A minibinder against the Tir chaperone family protein CesT

The target was the Tir chaperone family protein CesT from Oxalobacteraceae, possibly a single domain of it.

Target sequence: MSDEQLQAWLAQLPLGQVLDIDGESIYLKLHGDGAELGALLLPAPTPLQVRNALQAGFSNARLYGAGLAYQRNENKLMLMQWLPGVSAWQDAADPLEQLLDQLAGWRAAGVSQNAAPAAVGINPDERRVRMQLTGSRS

Starting binder sequence: MTPDEYIAEFERRLDRFDREDLPEERREDLLEIAAAALRLLAQLMQNPSRQTANEIEEYIEAMEAAL

In silico complex, binder last:
């Protein structure tokens, strides 16, 4: 997609409501002098899924622009990122692409794991297939 | 504290969370605290400030008190 096509598409997107972008539920909501970019990671996670997601989030905190957020009253795990100075989707193109890449990483980890009831996530064992498509990791 | 040191503090408390025999309501409270802290940590890395660091430290203390 060219930059011109991307900007035209972004210009059509509404603010403050959840949209379907590449199969992901994503929103950009204005707040003060910036915006919150958010995405639904897991609807209705179990407490174990939340605990394991938080462990992965803390372990990888330096790698992601969007942070994991748990909405307890709606029982949802979200990815959320504060974007200072952003007032429209056109300003959020790069963070949006990074968020979609991050979501793809989380989805690949979930797809590769057929977790025992105890744990999913970042450690090796039966879960070594998740983010190891190249056969390396540290 | 550095971001790596904050990460280590929260990871230690998640390890204790796994080992403690806590009431279900307390477990849910702890997960909510940890999630709020993780959001603040992401914010700190994007936009360092003493205020955000102080808030993260308050969440470490809250998690410790609930454990």
């Amino acid at each position: 997609m060219s930059d011109e096509q991307l900007q035209a598409w972004l210009a059509q997107l509404p603010l403050g409501q959840v949209l379907d972008i590449d199969g992901e539920s994503i929103y950009l909501k204005l707040h003060g002098d910036g915006a919150e970019l958010g995405a639904l990671l897991l609807p209705a996670p179990t407490p174990l899924q939340v605990r394991n997601a938080l462990q992965a989030g803390f372990s990888n905190a330096r790698l992601y622009g969007a942070g994991l957020a748990y909405q307890r009253n709606e029982n949802k795990l979200m990815l959320m990122q504060w974007l200072p100075g952003v007032s429209a989707w056109q300003d959020a193109a790069d963070p949006l692409e990074q968020l979609l890449d991050q979501l793809a990483g989380w989805r690949a980890a979930g797809v590769s794991q057929n977790a025992a009831p105890a744990a999913v996530g970042i450690n090796p064992d039966e879960r070594r297939v998740r983010m190891q498509l190249t056969g390396s990791r540290s | 504290m550095t971001p790596d040191e904050y990460i280590a503090e929260f990871e230690r408390r998640l390890d204790r969370f796994d080992r403690e025999d806590l009431p279900e309501e307390r477990r849910e409270d702890l997960l909510e605290i940890a999630a709020a802290a993780l959001r603040l940590l992401a914010q700190l890395m994007q936009n360092p400030s003493r205020q955000t660091a102080n808030e993260i430290e308050e969440y470490i203390e809250a998690m410790e008190a609930a454990l």

All structures and binding effects described here are computed estimates, which only experiment could confirm.

The first variant combined I7L in binder helix 1 with L38H in helix 2 and was predicted to enhance affinity. L7 kept the contact with target F58 but lost that with A61. L38 had rested against target G57, F58 and L68; histidine preserved those contacts, reached G67 and hydrogen-bonded to the backbone of G57 and L68. Satisfying these polar backbone groups is a plausible source of the gain, although neither mutation was tested alone. The variant became the incumbent, the design against which the next would be judged.

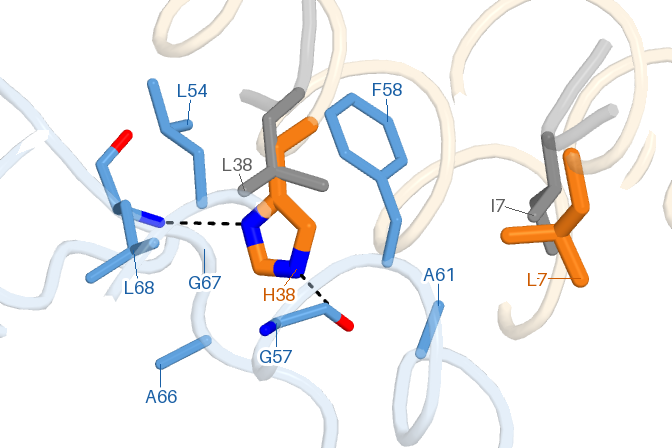
L38H and I7L beside target G57, F58, A61 and L68, with old side chains in gray, new ones in orange and target residues in blue. Throughout, dashed lines are the polar contacts of just the one model drawn; the discussion ignores those that don't recur across predictions.

With E11K in helix 1 and D29E in helix 2, binding was likely to be poorer. Lysine lay against target F58 but gave up the hydrogen bond from E11 to target S59, while E29 only grazed target R72, with which D29 had formed a salt bridge. Either loss could have mattered, and both mutations were discarded.

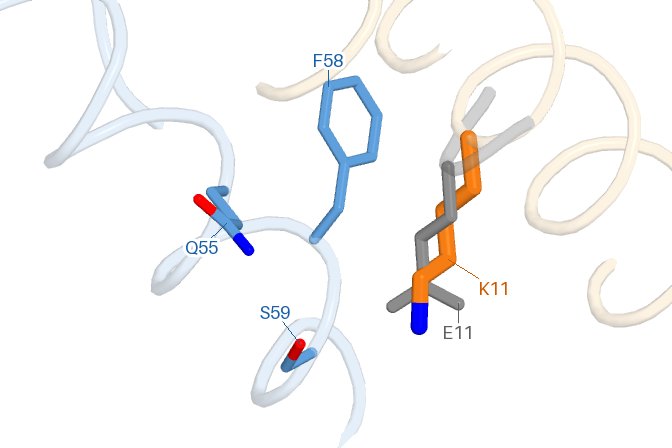
E11K with target Q55, F58 and S59.

When M45I was made in helix 2, the variant matched the incumbent in predicted binding. Isoleucine met the same target residues as methionine, A61 and R62, suggesting that either hydrophobic shape could cover this patch. The incumbent kept M45.

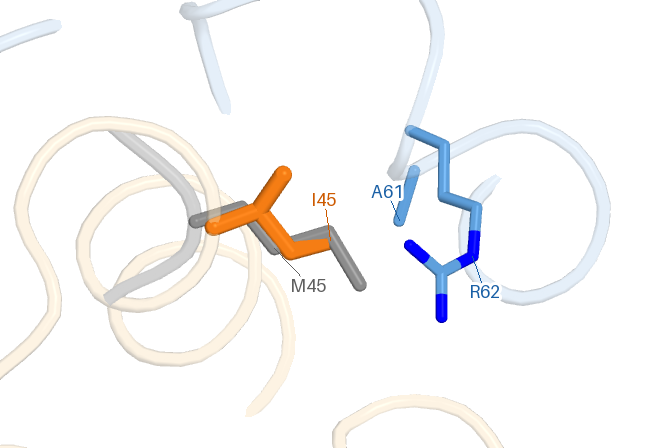
M45I with target A61 and R62.

On making H38N and M45L together, predicted binding went down. N38 retained the hydrogen bonds to the backbone of target G57 and L68 but no longer touched G67, and L45 still met target A61 and R62. Elsewhere, binder E32 lost its salt bridge to target R72, and binder R39 left target L68 and A69. The decline could not be assigned to either mutation, and the pair was dropped.

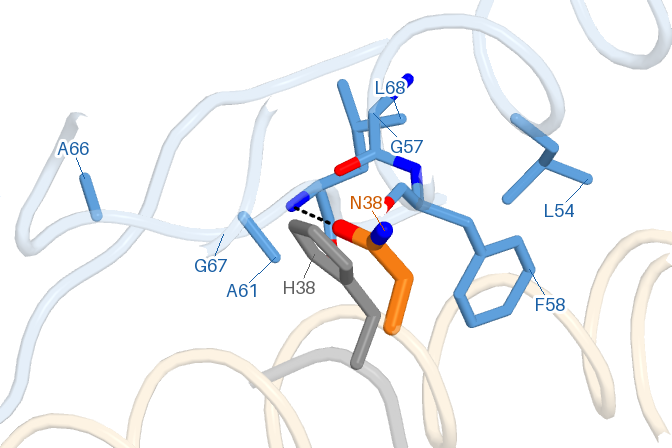
H38N with target G57, F58, G67 and L68.

The D29N variant was computed to reduce affinity. Asparagine is close to aspartate in size but uncharged, so the salt bridge to target R72 gave way to a marginal contact. Binder E28 also lost its hydrogen bond to target Y70. The charge at position 29 appeared to help secure this part of helix 2, and D29 stayed.

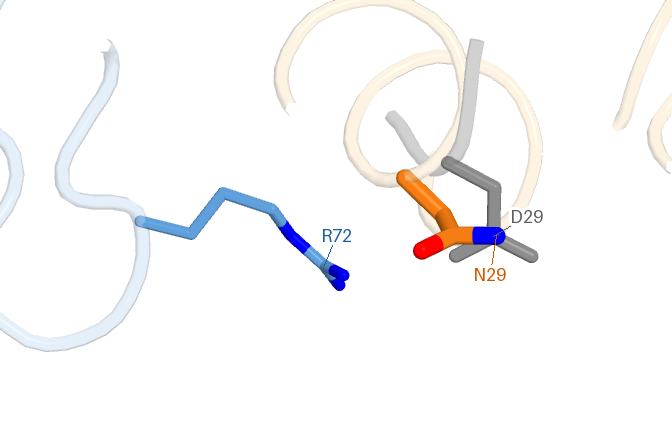
D29N with target R72.

With Q46R in helix 2, binding was expected to be poorer. Glutamine had touched target G65 in a loop; arginine added a hydrogen bond to its backbone and reached target Q81. Farther away, binder E28 gained a salt bridge to target R72, but binder E32 lost its hold on target Q71 and the R72 backbone. The richer local contacts did not explain the result, and Q46 was retained.

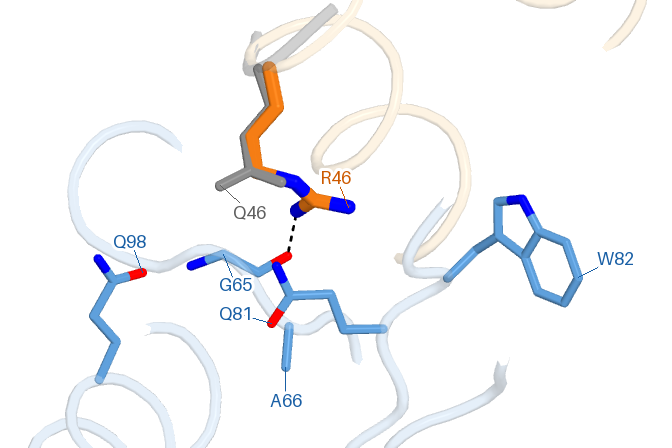
Q46R with target G65, A66 and Q81.

When D29E was made alone, the incumbent remained the better predicted binder. Glutamate preserved the charge yet scarcely reached target R72, and the hydrogen bond from binder E28 to target Y70 disappeared again. Taken with D29N, this suggested that the salt bridge depended on both the charge and the shorter length of aspartate.

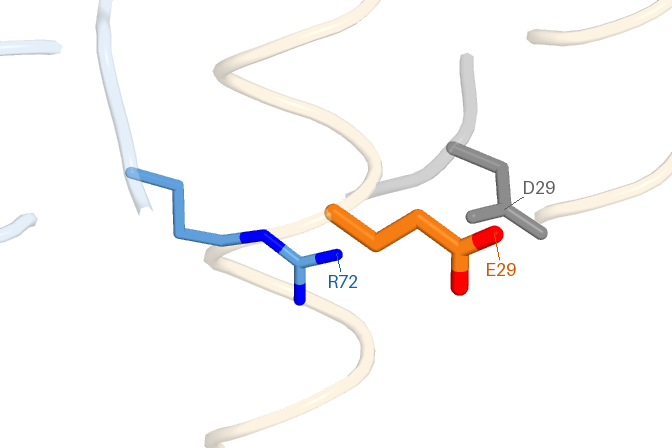
D29E with target R72.

On making H38V, predicted binding fell sharply, and the variant was rejected. Histidine had fitted among target G57, F58, G67 and L68, whereas with valine the complex could not be modelled reliably. Valine offers no side-chain hydrogen bonds, but neither had the original leucine, so its short, β-branched shape may also have been to blame.

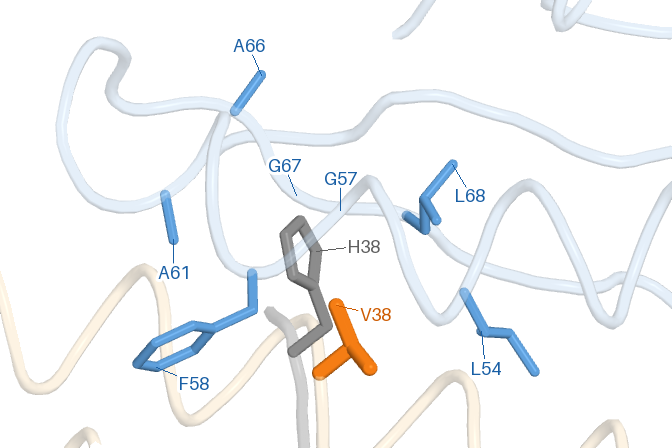
H38V with target G57, F58, G67 and L68.

The variant pairing F17A in helix 1 with E28D in helix 2 was predicted to reduce affinity. F17 had lain against target R51, and alanine made no lasting contact with the target. The shorter D28 still touched target R72 but lacked the hydrogen bond to Y70. A new salt bridge from binder D15 to target R51 evidently did not compensate. Both side chains had lost reach, their separate costs were unknown, and neither mutation was kept.

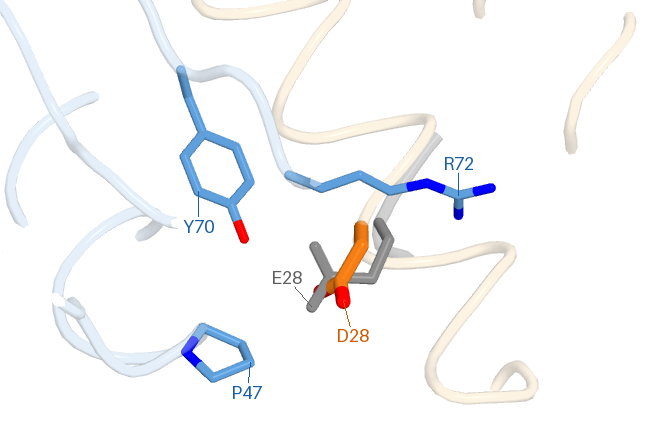
E28D with target P47, Y70 and R72.

With D4R near the start of helix 1, binding was likely to be much poorer. D4 had formed a salt bridge with target R62, and the mutation put a positive charge beside that arginine. Attraction presumably turned to repulsion, and even the distant salt bridge from binder E32 to target R72 was lost. D4 was retained.

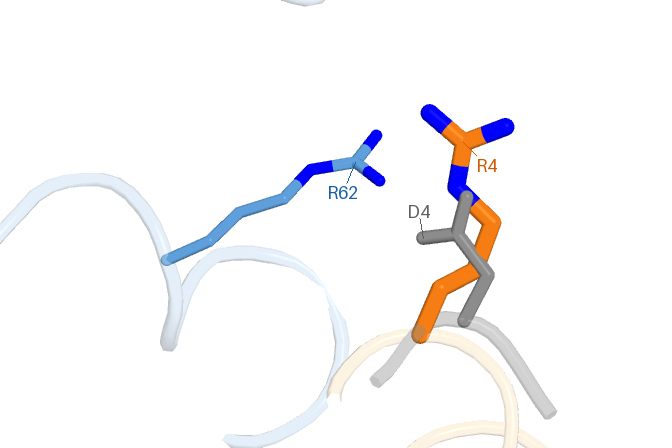
D4R with target R62.

When D15N in helix 1 was combined with E32K in helix 2, the incumbent remained by far the better predicted binder. D15 had only brushed target Q55, and asparagine gained a hydrogen bond to target R51. E32, however, had contacted target Y70, Q71 and R72, engaging the arginine through both a salt bridge and a hydrogen bond to its backbone. Lysine kept only a faint contact with Y70. The charge reversal was the likelier cause, though it was not isolated.

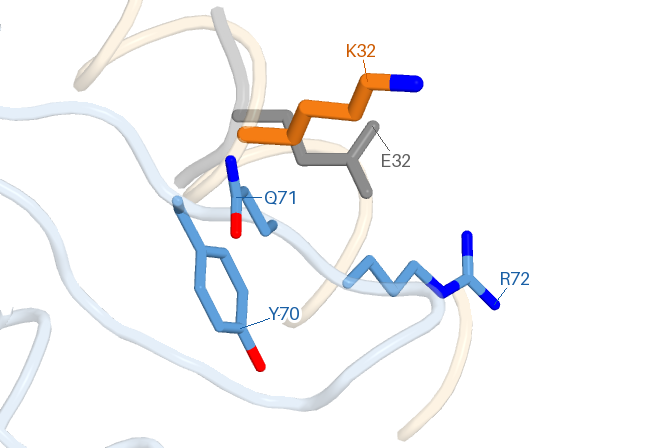
E32K with target Y70, Q71 and R72.

On making A42I in helix 2, predicted binding rose sharply. Alanine had hardly reached the target loop and strand running from Y64 to G67, whereas isoleucine settled against target A61 and G65. Such small residues leave room for a partner's side chain, and the added hydrophobic bulk probably filled that space. Although binder Q46 lost its contact with target G65, the variant became the incumbent.

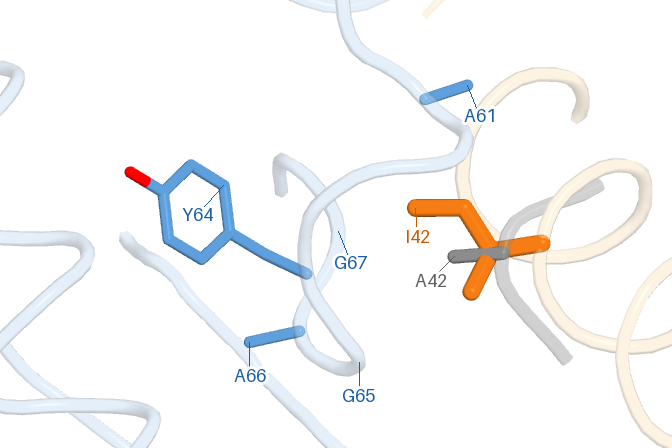
A42I with target A61, Y64, G65, A66 and G67.

The variant carrying I42Y and M45I was computed to reduce affinity greatly and was discarded. The incumbent's I42 and M45 had covered target A61, G65 and R62, but the variant yielded no trustworthy arrangement of the complex. M45I had been neutral before I42 was present, so suspicion fell on a tyrosine too large for the site, although the combination itself could have been at fault.

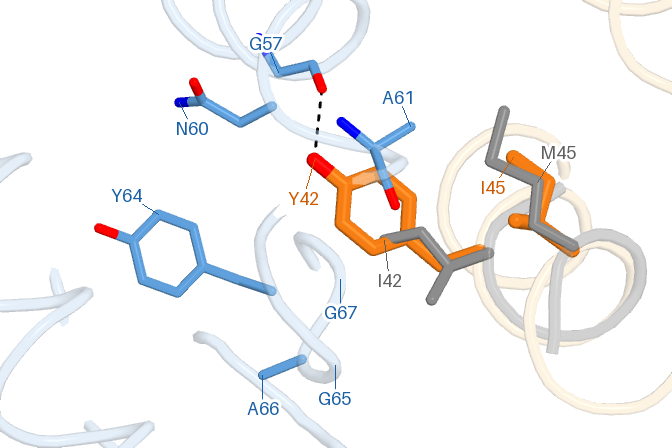
I42Y and M45I with target A61, Y64, G65 and G67.

With H38N made on its own, binding was expected to be better. The smaller amide kept the hydrogen bonds to the backbone of target G57 and L68 while giving up close packing with G67 and L68. Binder A35 now touched target L68, and binder I42 reached target Y64, suggesting that the helix had seated more snugly. The earlier variant with H38N had carried L45 and A42, so either difference might explain its opposite outcome. N38 passed into the new incumbent.

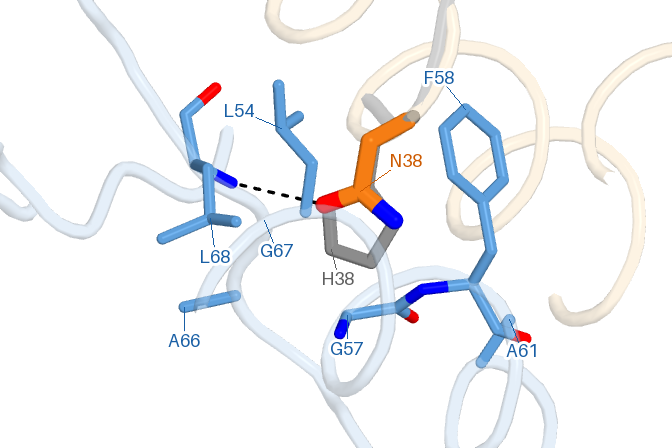
H38N with target G57, F58, G67 and L68.

When A34Q was made in helix 2, the incumbent remained the better predicted binder. Both residues touched target L54, but glutamine brought a longer, polar side chain to that hydrophobic surface. Binder F17 lost contact with target R51 and binder E28 lost its hydrogen bond to target Y70, while other contacts formed. The added bulk may have shifted the binder on the target.

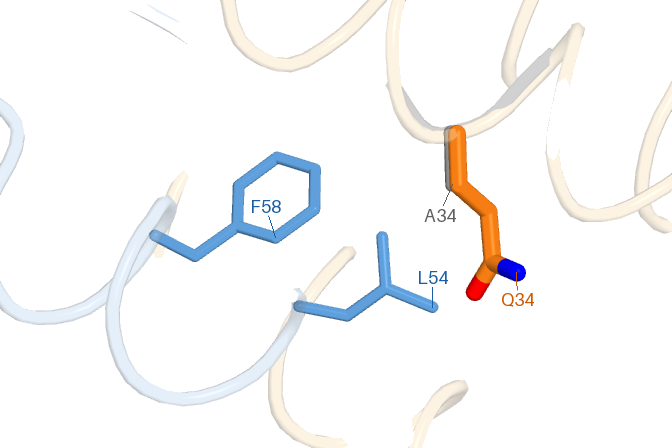
A34Q with target L54 and F58.

On making I42W, predicted binding went down steeply. Isoleucine had nestled against target A61, Y64 and G65; with tryptophan, no dependable binding mode emerged. Alongside the tyrosine variant, this implied a recess with room for more than alanine but not for a large aromatic ring. I42 stayed.

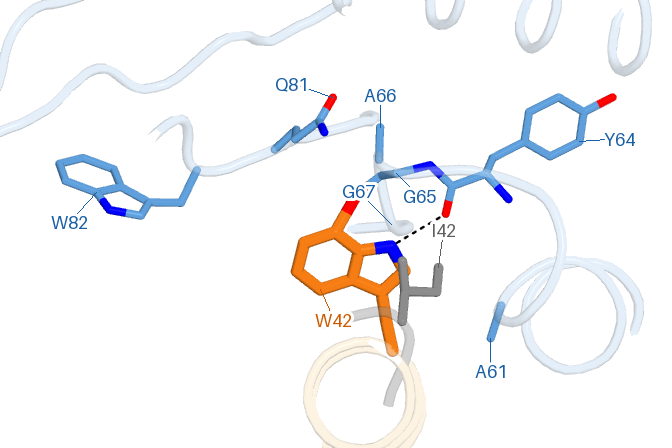
I42W with target A61, Y64, G65 and G67.

The variant joining L14F in helix 1 with E28R in helix 2 was predicted to reduce affinity. F14 met target L54 and F58, just as leucine had. R28 kept the hydrogen bond to target Y70, added one to N75 and touched P47, but it placed a positive charge next to target R72. Binder E32 lost its hydrogen bond to the R72 backbone, and the hydrogen bond from binder E11 moved from target S59 to Q55. Either charge or bulk might have outweighed the new contacts, and neither mutation was adopted.

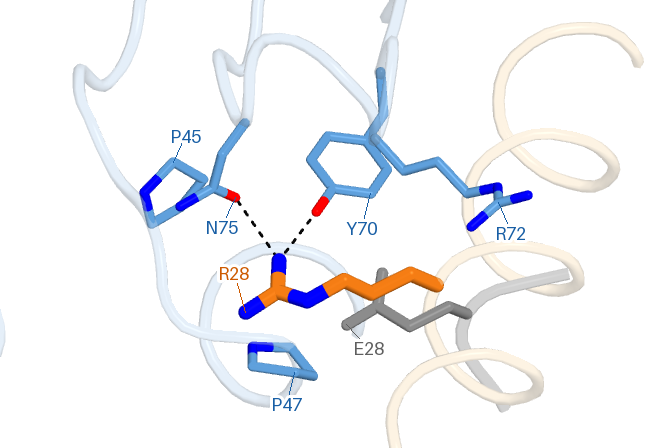
E28R with target P47, Y70, R72 and N75.

With R39E in helix 2, binding was likely to be much poorer. Arginine had stretched along the target strand at G67, L68 and A69 and hydrogen-bonded to the L68 backbone. Glutamate, shorter and unable to donate such a bond, touched only G67, and binder E32 lost its salt bridge to target R72. This strand appeared to suit a long hydrogen-bond donor, and R39 was kept.

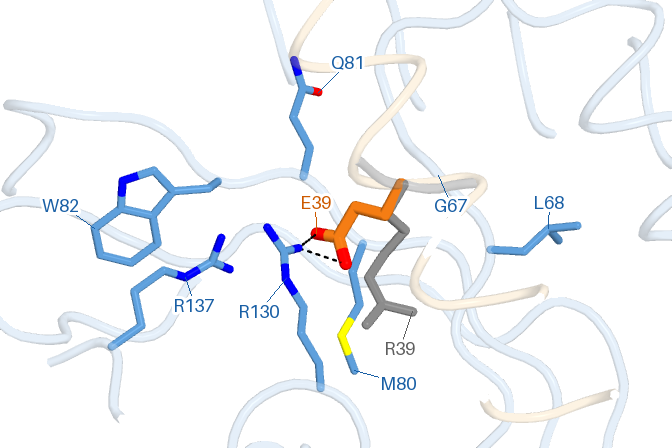
R39E, with the old binder laid onto the new pose, beside target G67, L68, M80 and Q81.

The best design overall carried I7L, L38N (by way of histidine) and A42I. It was predicted to bind far better than the starting design, with a confidently modelled interface.

Final binder sequence: MTPDEYLAEFERRLDRFDREDLPEERREDLLEIAAAANRLLIQLMQNPSRQTANEIEEYIEAMEAAL

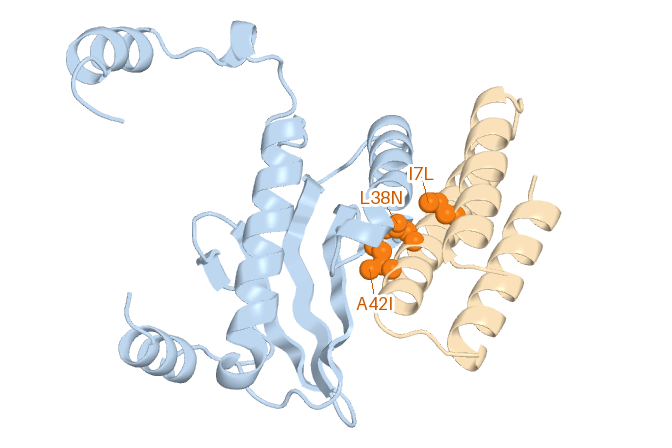
The whole final complex, with the target in pale blue, the binder in pale orange and the side chains that differ from the start as orange spheres.

The predictions favored a binder that covered target L54 and F58 with hydrophobic side chains, here L7, F10, L14, L41 and a small A34. Binder F17 and L31 lay against target R51, while methionine or isoleucine at binder position 45 served for target A61 and R62. The clearest gain came from a medium-sized aliphatic residue, isoleucine, at binder position 42. Position 38 favored a compact polar group able to bond to the backbone of target G57 and L68, with asparagine preferred to histidine once I42 was present, and position 39 favored arginine along the target strand.

Around this core, the modelled interface paired acids with the target's arginines: binder D4 with R62, D18 with R51, and D29 and E32 with R72, while binder E11 and E28 bonded to target S59 and Y70. The predictions disfavored positive charges facing those arginines, a longer or neutral residue at binder position 29, glutamine at 34, valine at 38, glutamate at 39, large aromatics at 42 and arginine at 46. An extra hydrogen bond did not by itself bring better predicted binding.